# Reading a Designed Interface, Mutation by Mutation

The target is a GST N-terminal domain-containing protein from Neoptera; the sequence shown may be one domain of it.

Target sequence: MGVILYYVPEGPPSLAVMMALKHFQIDYKLVEVDFPKGEHLEEEYEKMNPQKEIPTLDDNGFFLSESTAILQYLADEYKKDDPIYPNEAKKRAVVNHRLAFNVASYYARIADYAIT

Starting binder, the first template: MSLLEIMEELFEEVKDEAEKDPELKAALEEMEEAAEYYEEESKYDDDDDDDDNVLVFFDRFGQLAVRILKFLKKNGHHDLYDKFFNIFAN

A model of the two together, with the target as the first chain:
């Protein structure tokens, strides 16, 4: 029994989670959300993701949104014996800081290099 | 699959087109270098170098992969676009 990832092909957060699922060797199924037709805005999708955003993870009825949160969850649930996401408070805080900093720094660098 | 195995499949599928386009080549090289660095650093369990944390790599991968996919689509490489996703189809 594996997880389901509701995704869009050209969404950076979707691809981040897809890579993690493949690398962690988690049994998973991909379900493409028809973003142009507004499938993410429908009541059925909203029940899983109240923010109506993509991606959404469904781990056997546990629904989780936000790609970074999904990555952290997958590490905690499926890679418990791996030092990827450590339990020690200070080490974990450094990883959390890197995840938050990388998003902020990436957008700043994109703004500086937005030539095309 | 290990990160290196995934990168080898991705690179092999688009390698010829990457030789023709410096921007595509740079993006693929950045992905491959990140994966190689992470795989080498992960061999040392007590290494505290958090710059190579795999969760950060996944986030960066998503951003780089979208650039690659959009390039492939814009340039009519729809077969390569589909092959990219075949890696994840299972």
């Amino acid at each position: 029994m594996g997880v389901i990832l509701y995704y869009v092909p050209e969404g950076p957060p979707s691809l981040a989670v897809m890579m993690a699922l493949k690398h962690f060797q988690i049994d998973y199924k991909l379900v493409e959300v028809d973003f142009p037709k507004g499938e993410h805005l429908e009541e059925e999708y909203e029940k899983m993701n109240p923010q109506k955003e993509i991606p959404t993870l469904d781990d056997n009825g546990f629904f989780l949104s936000e790609s970074t949160a999904i990555l952290q969850y997958l590490a905690d649930e499926y890679k418990k014996d791996d030092p990827i996401y450590p339990n020690e408070a200070k080490k974990r805080a450094v990883v959390n800081h890197r995840l938050a900093f990388n998003v902020a720094s990436y957008y700043a660098r994109i703004a500086d290099y937005a030539i095309t | 699959m290990s990160l290196l195995e995934i990168m080898e499949e991705l690179f092999e599928e688009v390698k010829d087109e990457a030789e023709k386009d410096p921007e595509l080549k740079a993006a693929l090289e950045e992905m491959e270098e990140a994966a190689e660095y992470y795989e080498e650093e992960s061999k040392y369990d007590d290494d505290d170098d958090d710059d190579d944390n795999v969760l950060v790599f996944f986030d960066r991968f998503g951003q780089l992969a979208v650039r690659i996919l959009k390039f492939l689509k814009k340039n009519g490489h729809h077969d390569l676009y589909d092959k990219f996703f075949n890696i994840f189809a299972n």

Every structure here is modelled, and every verdict on binding comes from a computed estimate of the interface, not a measurement.

## Helix 3 and the two ends of the chain

The first mutant combines valine 56 to phenylalanine with phenylalanine 58 to tryptophan, both in the binder's helix 3. The calculation disfavors it, so the starting template stays. Val56 packs against the target's Arg98 and Leu99; Phe56 keeps Arg98 but exchanges Leu99 for Asn102. Phe58 sits among the target's Met19, Ala20, His23, Phe24 and Leu71, and Trp58 loses Leu71 while reaching Ile84. The larger rings may fit less well beside the target's leucines, though the pair does not show which mutation matters more.

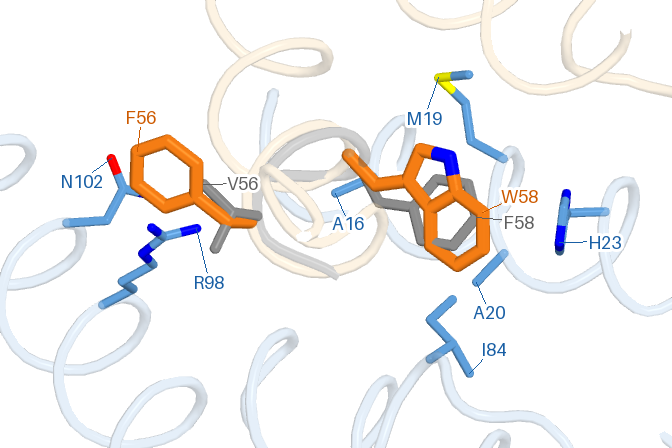
Valine 56 to phenylalanine and phenylalanine 58 to tryptophan, with the old side chains gray, the new ones orange and target residues including Met19, Ile84, Arg98 and Asn102 blue. Here and below, any dashes link polar atoms that lie close in one sampled model; the text counts only contacts that most of the models share.

Next come leucine 3 to glutamate, in helix 1, and isoleucine 87 to valine, in helix 4. Predicted affinity is lower, and the template is unchanged. In the template, Leu3 packs on the target's His23; Glu3 makes only slight contact with Met19 and His23. A charged side chain is probably a poor substitute for a greasy one here. Residue 87 holds the target's Lys22 through a backbone hydrogen bond, which valine retains, so its contacts give no sign of harm.

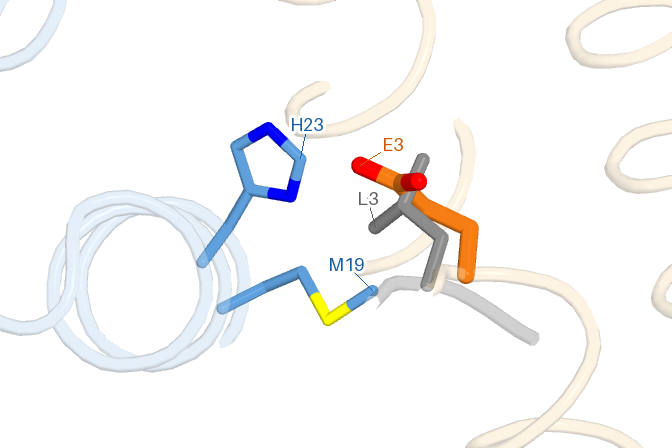
Leucine 3 to glutamate, near the target's Met19 and His23.

The valine at position 87 returns in another mutant, now beside aspartate 59 to threonine in helix 3. This time the predicted effect is positive, and the double mutant becomes the new template. Asp59 only grazes the target's Ala16 and Asn102, whereas Thr59 forms a hydrogen bond with Asn102. Val87 again keeps its backbone bond to Lys22. At the chain end, the binder's Asn90 now packs on the target's Tyr28 and hydrogen-bonds to its backbone. The added polar contacts may help, but the gain cannot be assigned to either mutation.

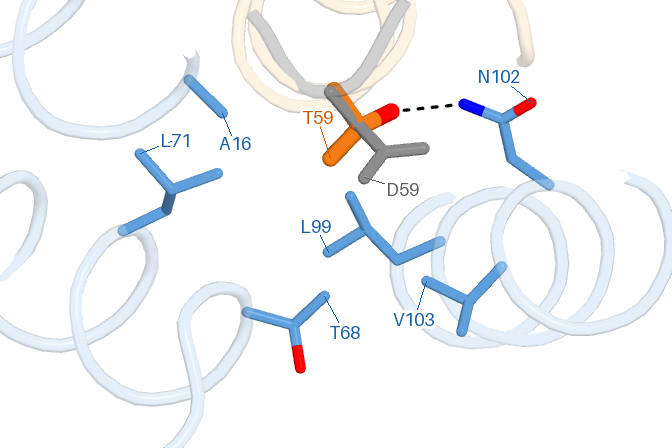
Aspartate 59 to threonine, with the target's Ala16, Leu99 and Asn102 among the residues drawn.

## The stretch of helix 3 around position 62

Threonine 59 to isoleucine is paired with glycine 62 to phenylalanine, one helical turn apart. The calculation strongly disfavors this mutant, and the template stays. Before the change, Thr59 bonds to the target's Asn102, while Gly62 lies lightly against Pro12, Leu15 and Ala16. Afterward the model cannot place the binder reliably, so no new contacts can be read. A likely problem is the bulk of phenylalanine where glycine had no side chain, although the loss of threonine's polar group could also contribute.

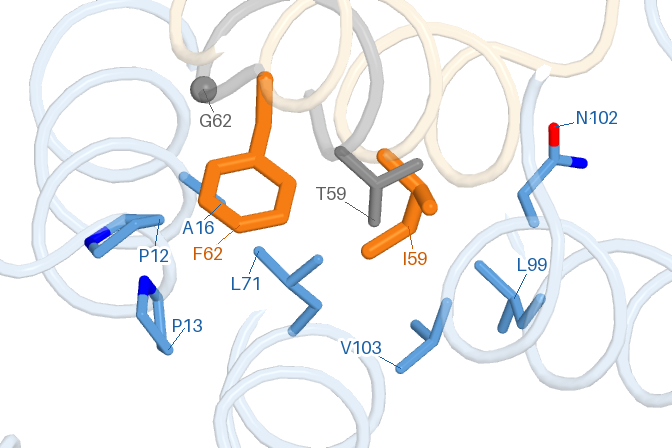
Threonine 59 to isoleucine and glycine 62 to phenylalanine, with the target's Pro12, Ala16, Leu99 and Asn102 among the residues drawn.

A smaller step at the same site, glycine 62 to alanine, is joined by leucine 3 to glutamate. Predicted affinity is again lower than the template's, which remains in place. Ala62 packs more firmly on the target's Pro12, Leu15 and Ala16 than glycine did. Glu3 leaves His23 and packs on Lys22, while the binder's Ile6 loses Met19 and Lys22, and Met1 loses its backbone bond to His23. The weakened helix 1 contacts may outweigh the gain at position 62, but the two mutations are not separated.

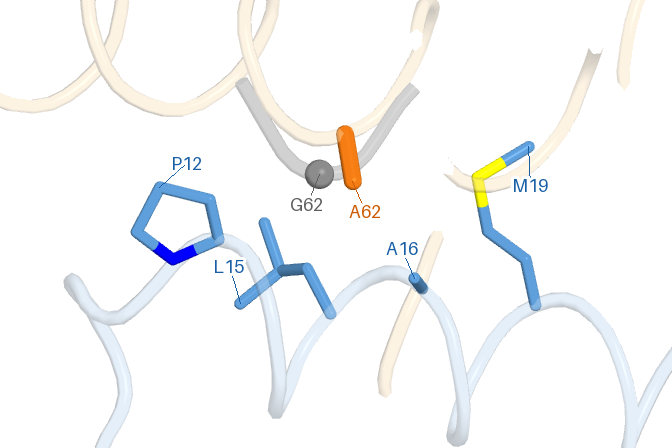
Glycine 62 to alanine, beside the target's Pro12, Leu15, Ala16 and Met19.

Phenylalanine 62 is then tried with a different partner, phenylalanine 85 to glutamine in helix 4. The predicted effect is strongly negative, and the template is kept. Phe85 normally packs on the target's Pro9, Leu15 and Met18, a mostly hydrophobic patch that polar glutamine would be expected to fill less well. As with the earlier Phe62 mutant, the modelled placement is too uncertain to list new contacts. Both mutants share the bulky residue at 62, which makes it a suspect, not a proven cause.

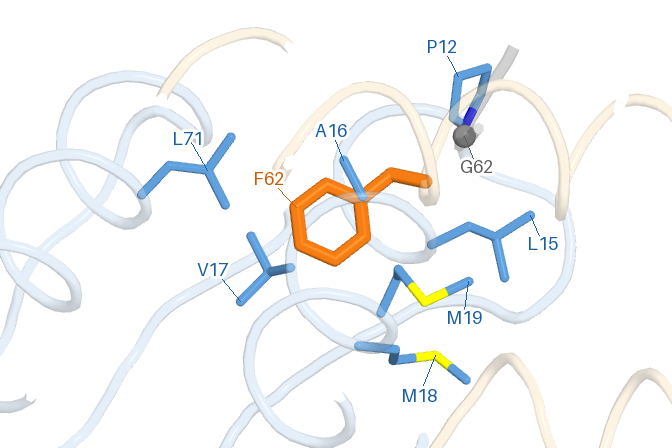
Glycine 62 to phenylalanine, with the mutant laid onto the earlier design's pose near the target's Pro12, Leu15 and Ala16.

## The chain start and helix 4

Leucine 3 to tryptophan is combined with phenylalanine 88 to alanine. Predicted affinity is much lower, so the template carries on unchanged. Trp3 swaps the target's His23 for Met19. Phe88 packs on Met18, Met19 and Lys22 in the template, but Ala88 merely grazes Met19. The backbone bond from residue 88 to Tyr28 disappears too, although the neighboring Ala89 makes a similar one. Removing a large aromatic side chain plausibly costs much of the hydrophobic contact, but the change at position 3 prevents a clean assignment.

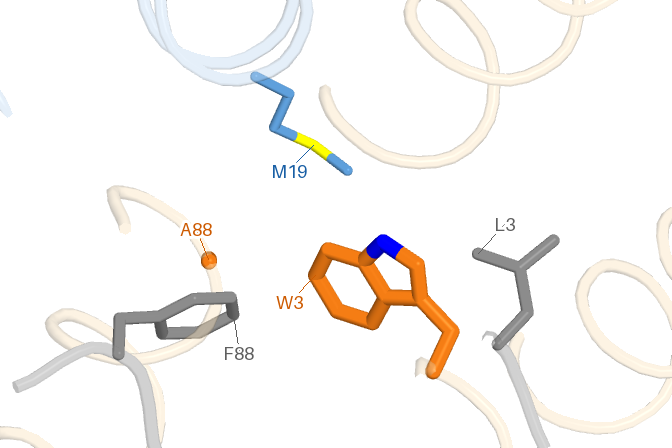
Phenylalanine 88 to alanine and leucine 3 to tryptophan, with the old binder laid onto the new pose and the target's Met19 drawn.

The next mutant carries methionine 1 to histidine and phenylalanine 57 to methionine. It is disfavored by the calculation, and the template does not change. Met1 had a backbone hydrogen bond to the target's His23, and Phe57 packed on Met19; neither replacement keeps a steady target contact. The binder's Ile6 also lets go of Met19, Lys22 and His23. New contacts from Phe85, Phe88 and Asn90 do not bring the prediction level. Loss of hydrophobic packing near Met19 is a reasonable explanation for the pair.

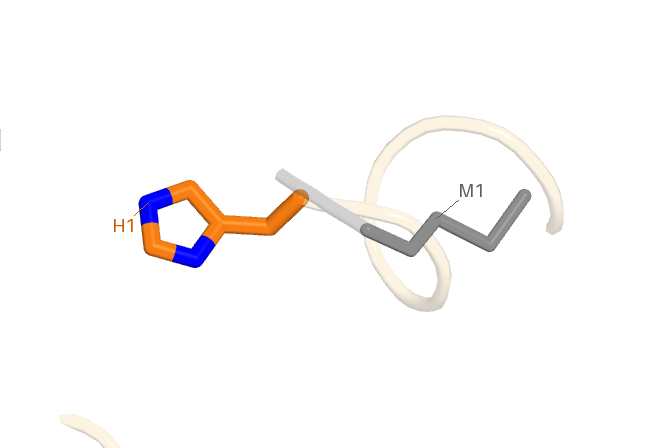
Methionine 1 to histidine, with the old binder laid onto the new pose and no target residue close enough to be drawn.

Tyrosine 38 to arginine, in helix 2, and alanine 89 to isoleucine, near the chain end, both add reach. The predicted effect is negative; the template holds. Tyr38 has no steady target contact, yet Arg38 hydrogen-bonds with the target's His23. Ala89 only brushes Lys22, while Ile89 packs on Leu30. Meanwhile Met1 loses its backbone bond to His23, and Ile6 loses Met19 and Lys22. Those losses in helix 1 and the chain start may offset the new contacts.

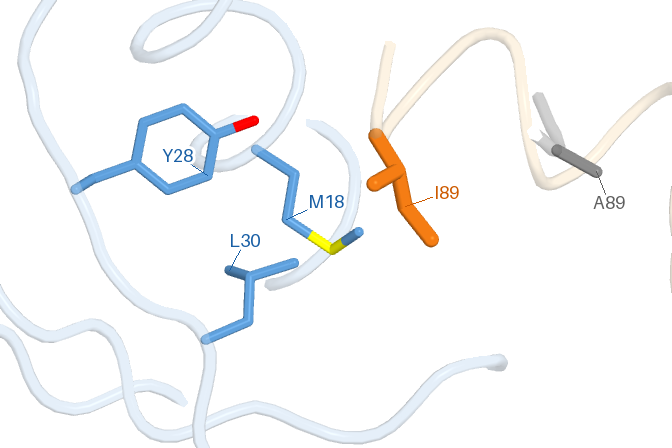
Alanine 89 to isoleucine, with the old binder laid onto the new pose near the target's Met18, Tyr28 and Leu30.

## Along helix 3, from its far end to its center

Two neighboring mutations, valine 66 to lysine and arginine 67 to lysine, come next. The calculation favors the mutant, which replaces the template. Val66 packs on the target's Glu10, Gly11, Pro12 and Leu15; Lys66 keeps only Pro12. Residue 67 has no steady target contact before or after. Elsewhere, the binder's Phe84 gains Leu15 while Phe85 loses it. The contacts therefore do not explain the improvement. Lysine's positive charge near acidic Glu10 might help, but no salt bridge appears between them.

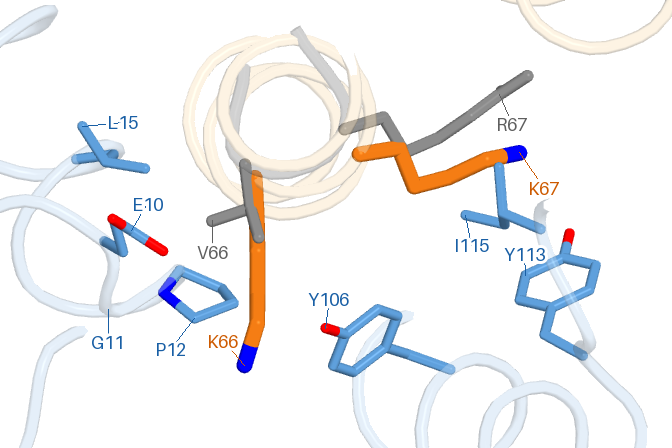
Valine 66 to lysine and arginine 67 to lysine, with the target's Glu10, Gly11, Pro12 and Leu15 among the residues drawn.

Phenylalanine 58 to isoleucine is tested with lysine 70 to arginine. Predicted affinity is lower, leaving the two-lysine template in place. Ile58 still packs on the target's Ala16, Met19, Ala20, Phe24 and Leu71, but it gives up His23. Arg70 turns a light touch on Glu10 into a salt bridge. Against that gain, Leu55 loses Leu99, Phe57 loses Met19, and Gln63 loses its hydrogen bond to Asn102. Isoleucine's smaller, non-aromatic side chain probably fills the pocket around position 58 less completely.

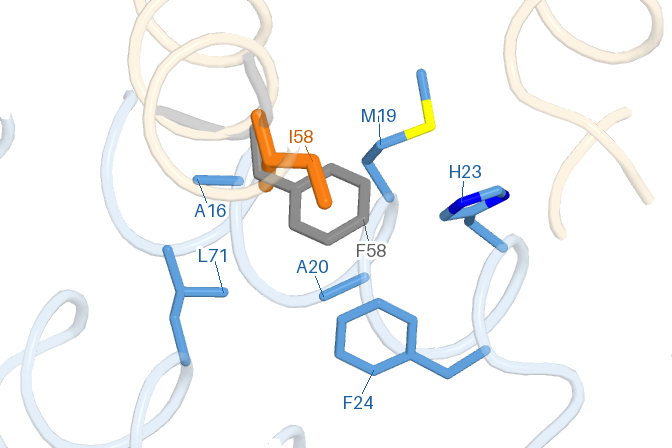
Phenylalanine 58 to isoleucine, among the target's Ala16, Met19, His23, Phe24 and Leu71.

Leucine 55 to serine accompanies valine 56 to phenylalanine. This mutant is strongly disfavored, and the template remains. Leu55 packs on five target residues: Leu71, Ala75, Ile84, Tyr85 and Leu99. Ser55 barely reaches Ile84 and Val95. Phe56, for its part, loses Arg98 and most of its contact with Leu99. The binder's Asn53 also loses its side-chain bond to the backbone of Ile84. Replacing a greasy leucine with small, polar serine likely opens a gap in this hydrophobic area, though Phe56 may add to the damage.

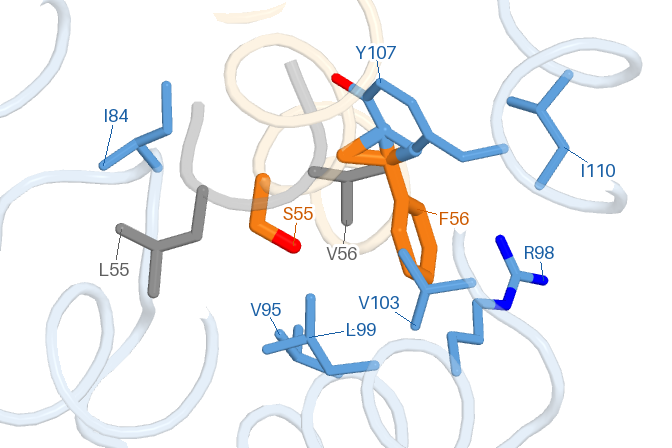
Leucine 55 to serine and valine 56 to phenylalanine, with the target's Ile84, Val95, Arg98 and Leu99 among the residues drawn.

## The rim and the neighboring helix faces

Aspartate 45 to leucine, in a loop, is paired with tyrosine 81 to tryptophan, in helix 4. The calculation disfavors the pair, and the template stays. Residue 45 has no steady contact with the target in either form. Tyr81 packs on and hydrogen-bonds with the target's Glu10; Trp81 does both and adds Pro9. Phe84 loses Leu15, but Leu69 and Phe85 gain other contacts. On balance, the contacts offer no clear reason for the lower prediction.

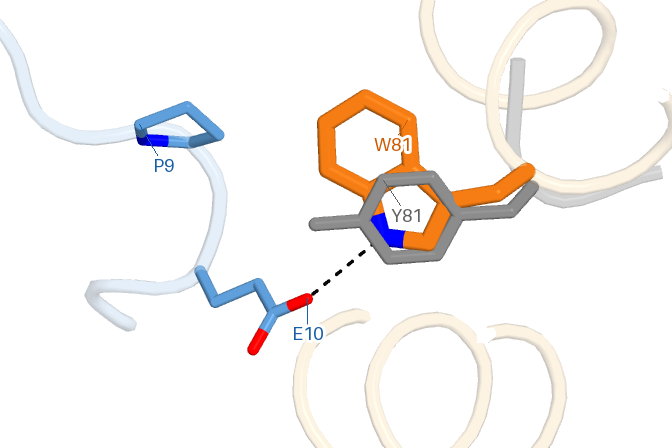
Tyrosine 81 to tryptophan, beside the target's Pro9 and Glu10.

Position 59 is revisited with threonine 59 to aspartate, alongside aspartate 50 to serine. Predicted affinity is essentially unchanged, so the template is retained. Residue 50 has no steady target contact before or after. In this template Thr59 only grazes the target's Ala16, Leu71, Leu99 and Asn102, and Asp59 still grazes Ala16 and Asn102. Gln63 loses its hydrogen bond to Asn102 without a visible penalty. Both residues at 59 are small and polar, which may be why the exchange matters little.

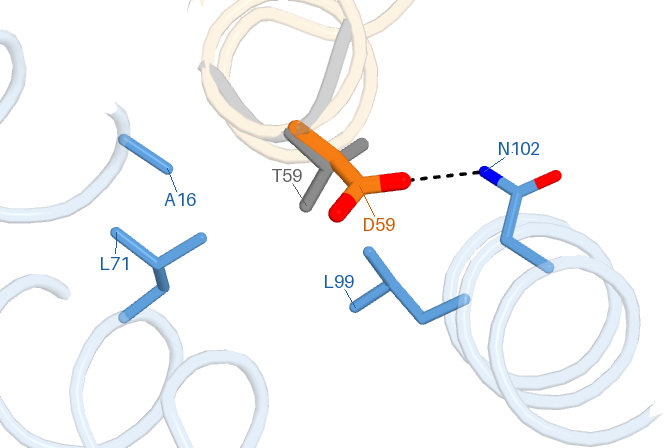
Threonine 59 to aspartate, near the target's Ala16, Leu71, Leu99 and Asn102.

Phenylalanine 58 to isoleucine appears again, now with glycine 62 to alanine. The predicted effect is negative, and the template is not replaced. Ile58 keeps the target's Ala16, Met19 and Ala20 but loses His23, Phe24 and Leu71. Ala62 gains firmer packing on Pro12, Leu15 and Ala16. Leu55 also loses Leu99, and Ile6 loses Met19. The smaller side chain at 58 again seems to leave space unfilled, a loss that the extra methyl group at 62 does not offset.

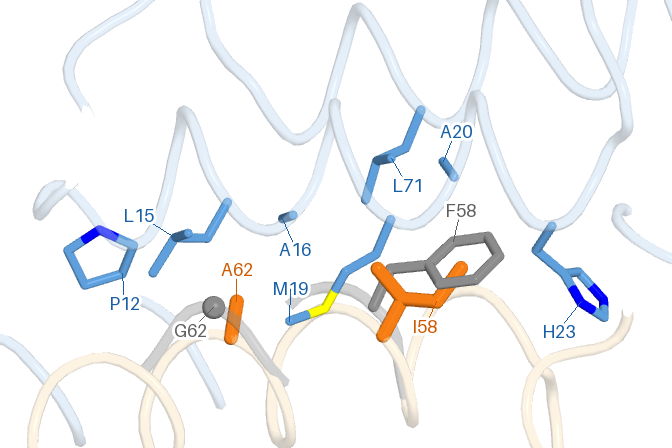
Phenylalanine 58 to isoleucine and glycine 62 to alanine, with the target's Pro12, Leu15, Met19, His23 and Leu71 among the residues drawn.

The last mutant joins tyrosine 38 to histidine with leucine 69 to tryptophan. Its predicted affinity is lower than the template's. Tyr38 only skims the target's Ile84, and His38 makes no steady contact. Leu69 packs on Leu15; Trp69 keeps that residue and adds Glu10. However, Phe61 loses Leu15 and Leu55 loses Leu99. The bulk of tryptophan may disturb its neighbors, but the pair leaves this uncertain.

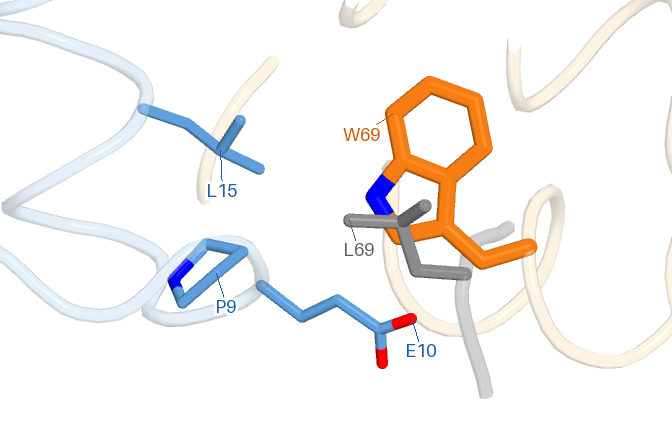
Leucine 69 to tryptophan, near the target's Pro9, Glu10 and Leu15.

## The final design

The best design is the two-lysine template, carrying Thr59, Lys66, Lys67 and Val87. The calculation favors it over the starting binder.

Final binder: MSLLEIMEELFEEVKDEAEKDPELKAALEEMEEAAEYYEEESKYDDDDDDDDNVLVFFTRFGQLAKKILKFLKKNGHHDLYDKFFNVFAN

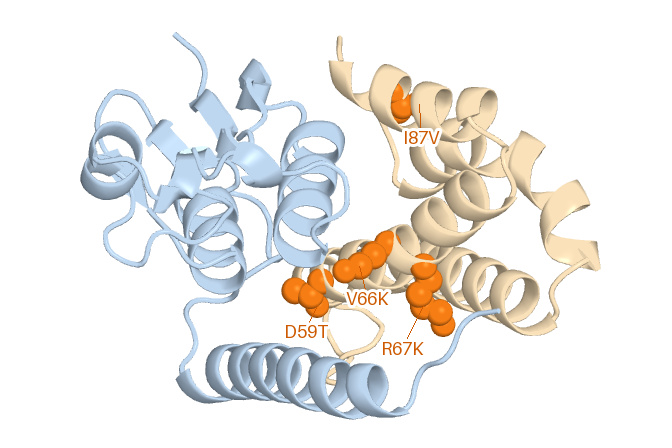
The whole final complex, with the target pale blue, the binder pale orange and the side chains that differ from the start shown as orange spheres.

## What this target wants from a binder

The predictions favor a hydrophobic center on helix 3. Leu55 covers the target's Leu71, Ile84 and Leu99, while Phe58 fills the space between Met19, His23, Phe24 and Leu71. Keep phenylalanine at 58: tryptophan and isoleucine both fare worse, though always with a partner mutation. Avoid serine at 55 and be wary of phenylalanine at 56, which have not been tested apart from other changes.

Keep glycine at 62. Phenylalanine accompanies large predicted losses, and even alanine fares worse in its pairs despite touching more of the target. At 59, small polar threonine or aspartate looks acceptable.

Around the edge, the predictions support Leu3, Phe57, Phe85 and Phe88 as hydrophobic contacts, again without isolating each one. Valine at 87 preserves the backbone bond to Lys22. Lysines at 66 and 67 are favored as a pair, for reasons the contacts leave open.

Finally, do not judge a mutation by its new contact alone. Arg70 gains a salt bridge and Ile89 gains packing, yet both belong to disfavored mutants. The predictions favor additions that leave the hydrophobic center and the helix 1 contacts intact.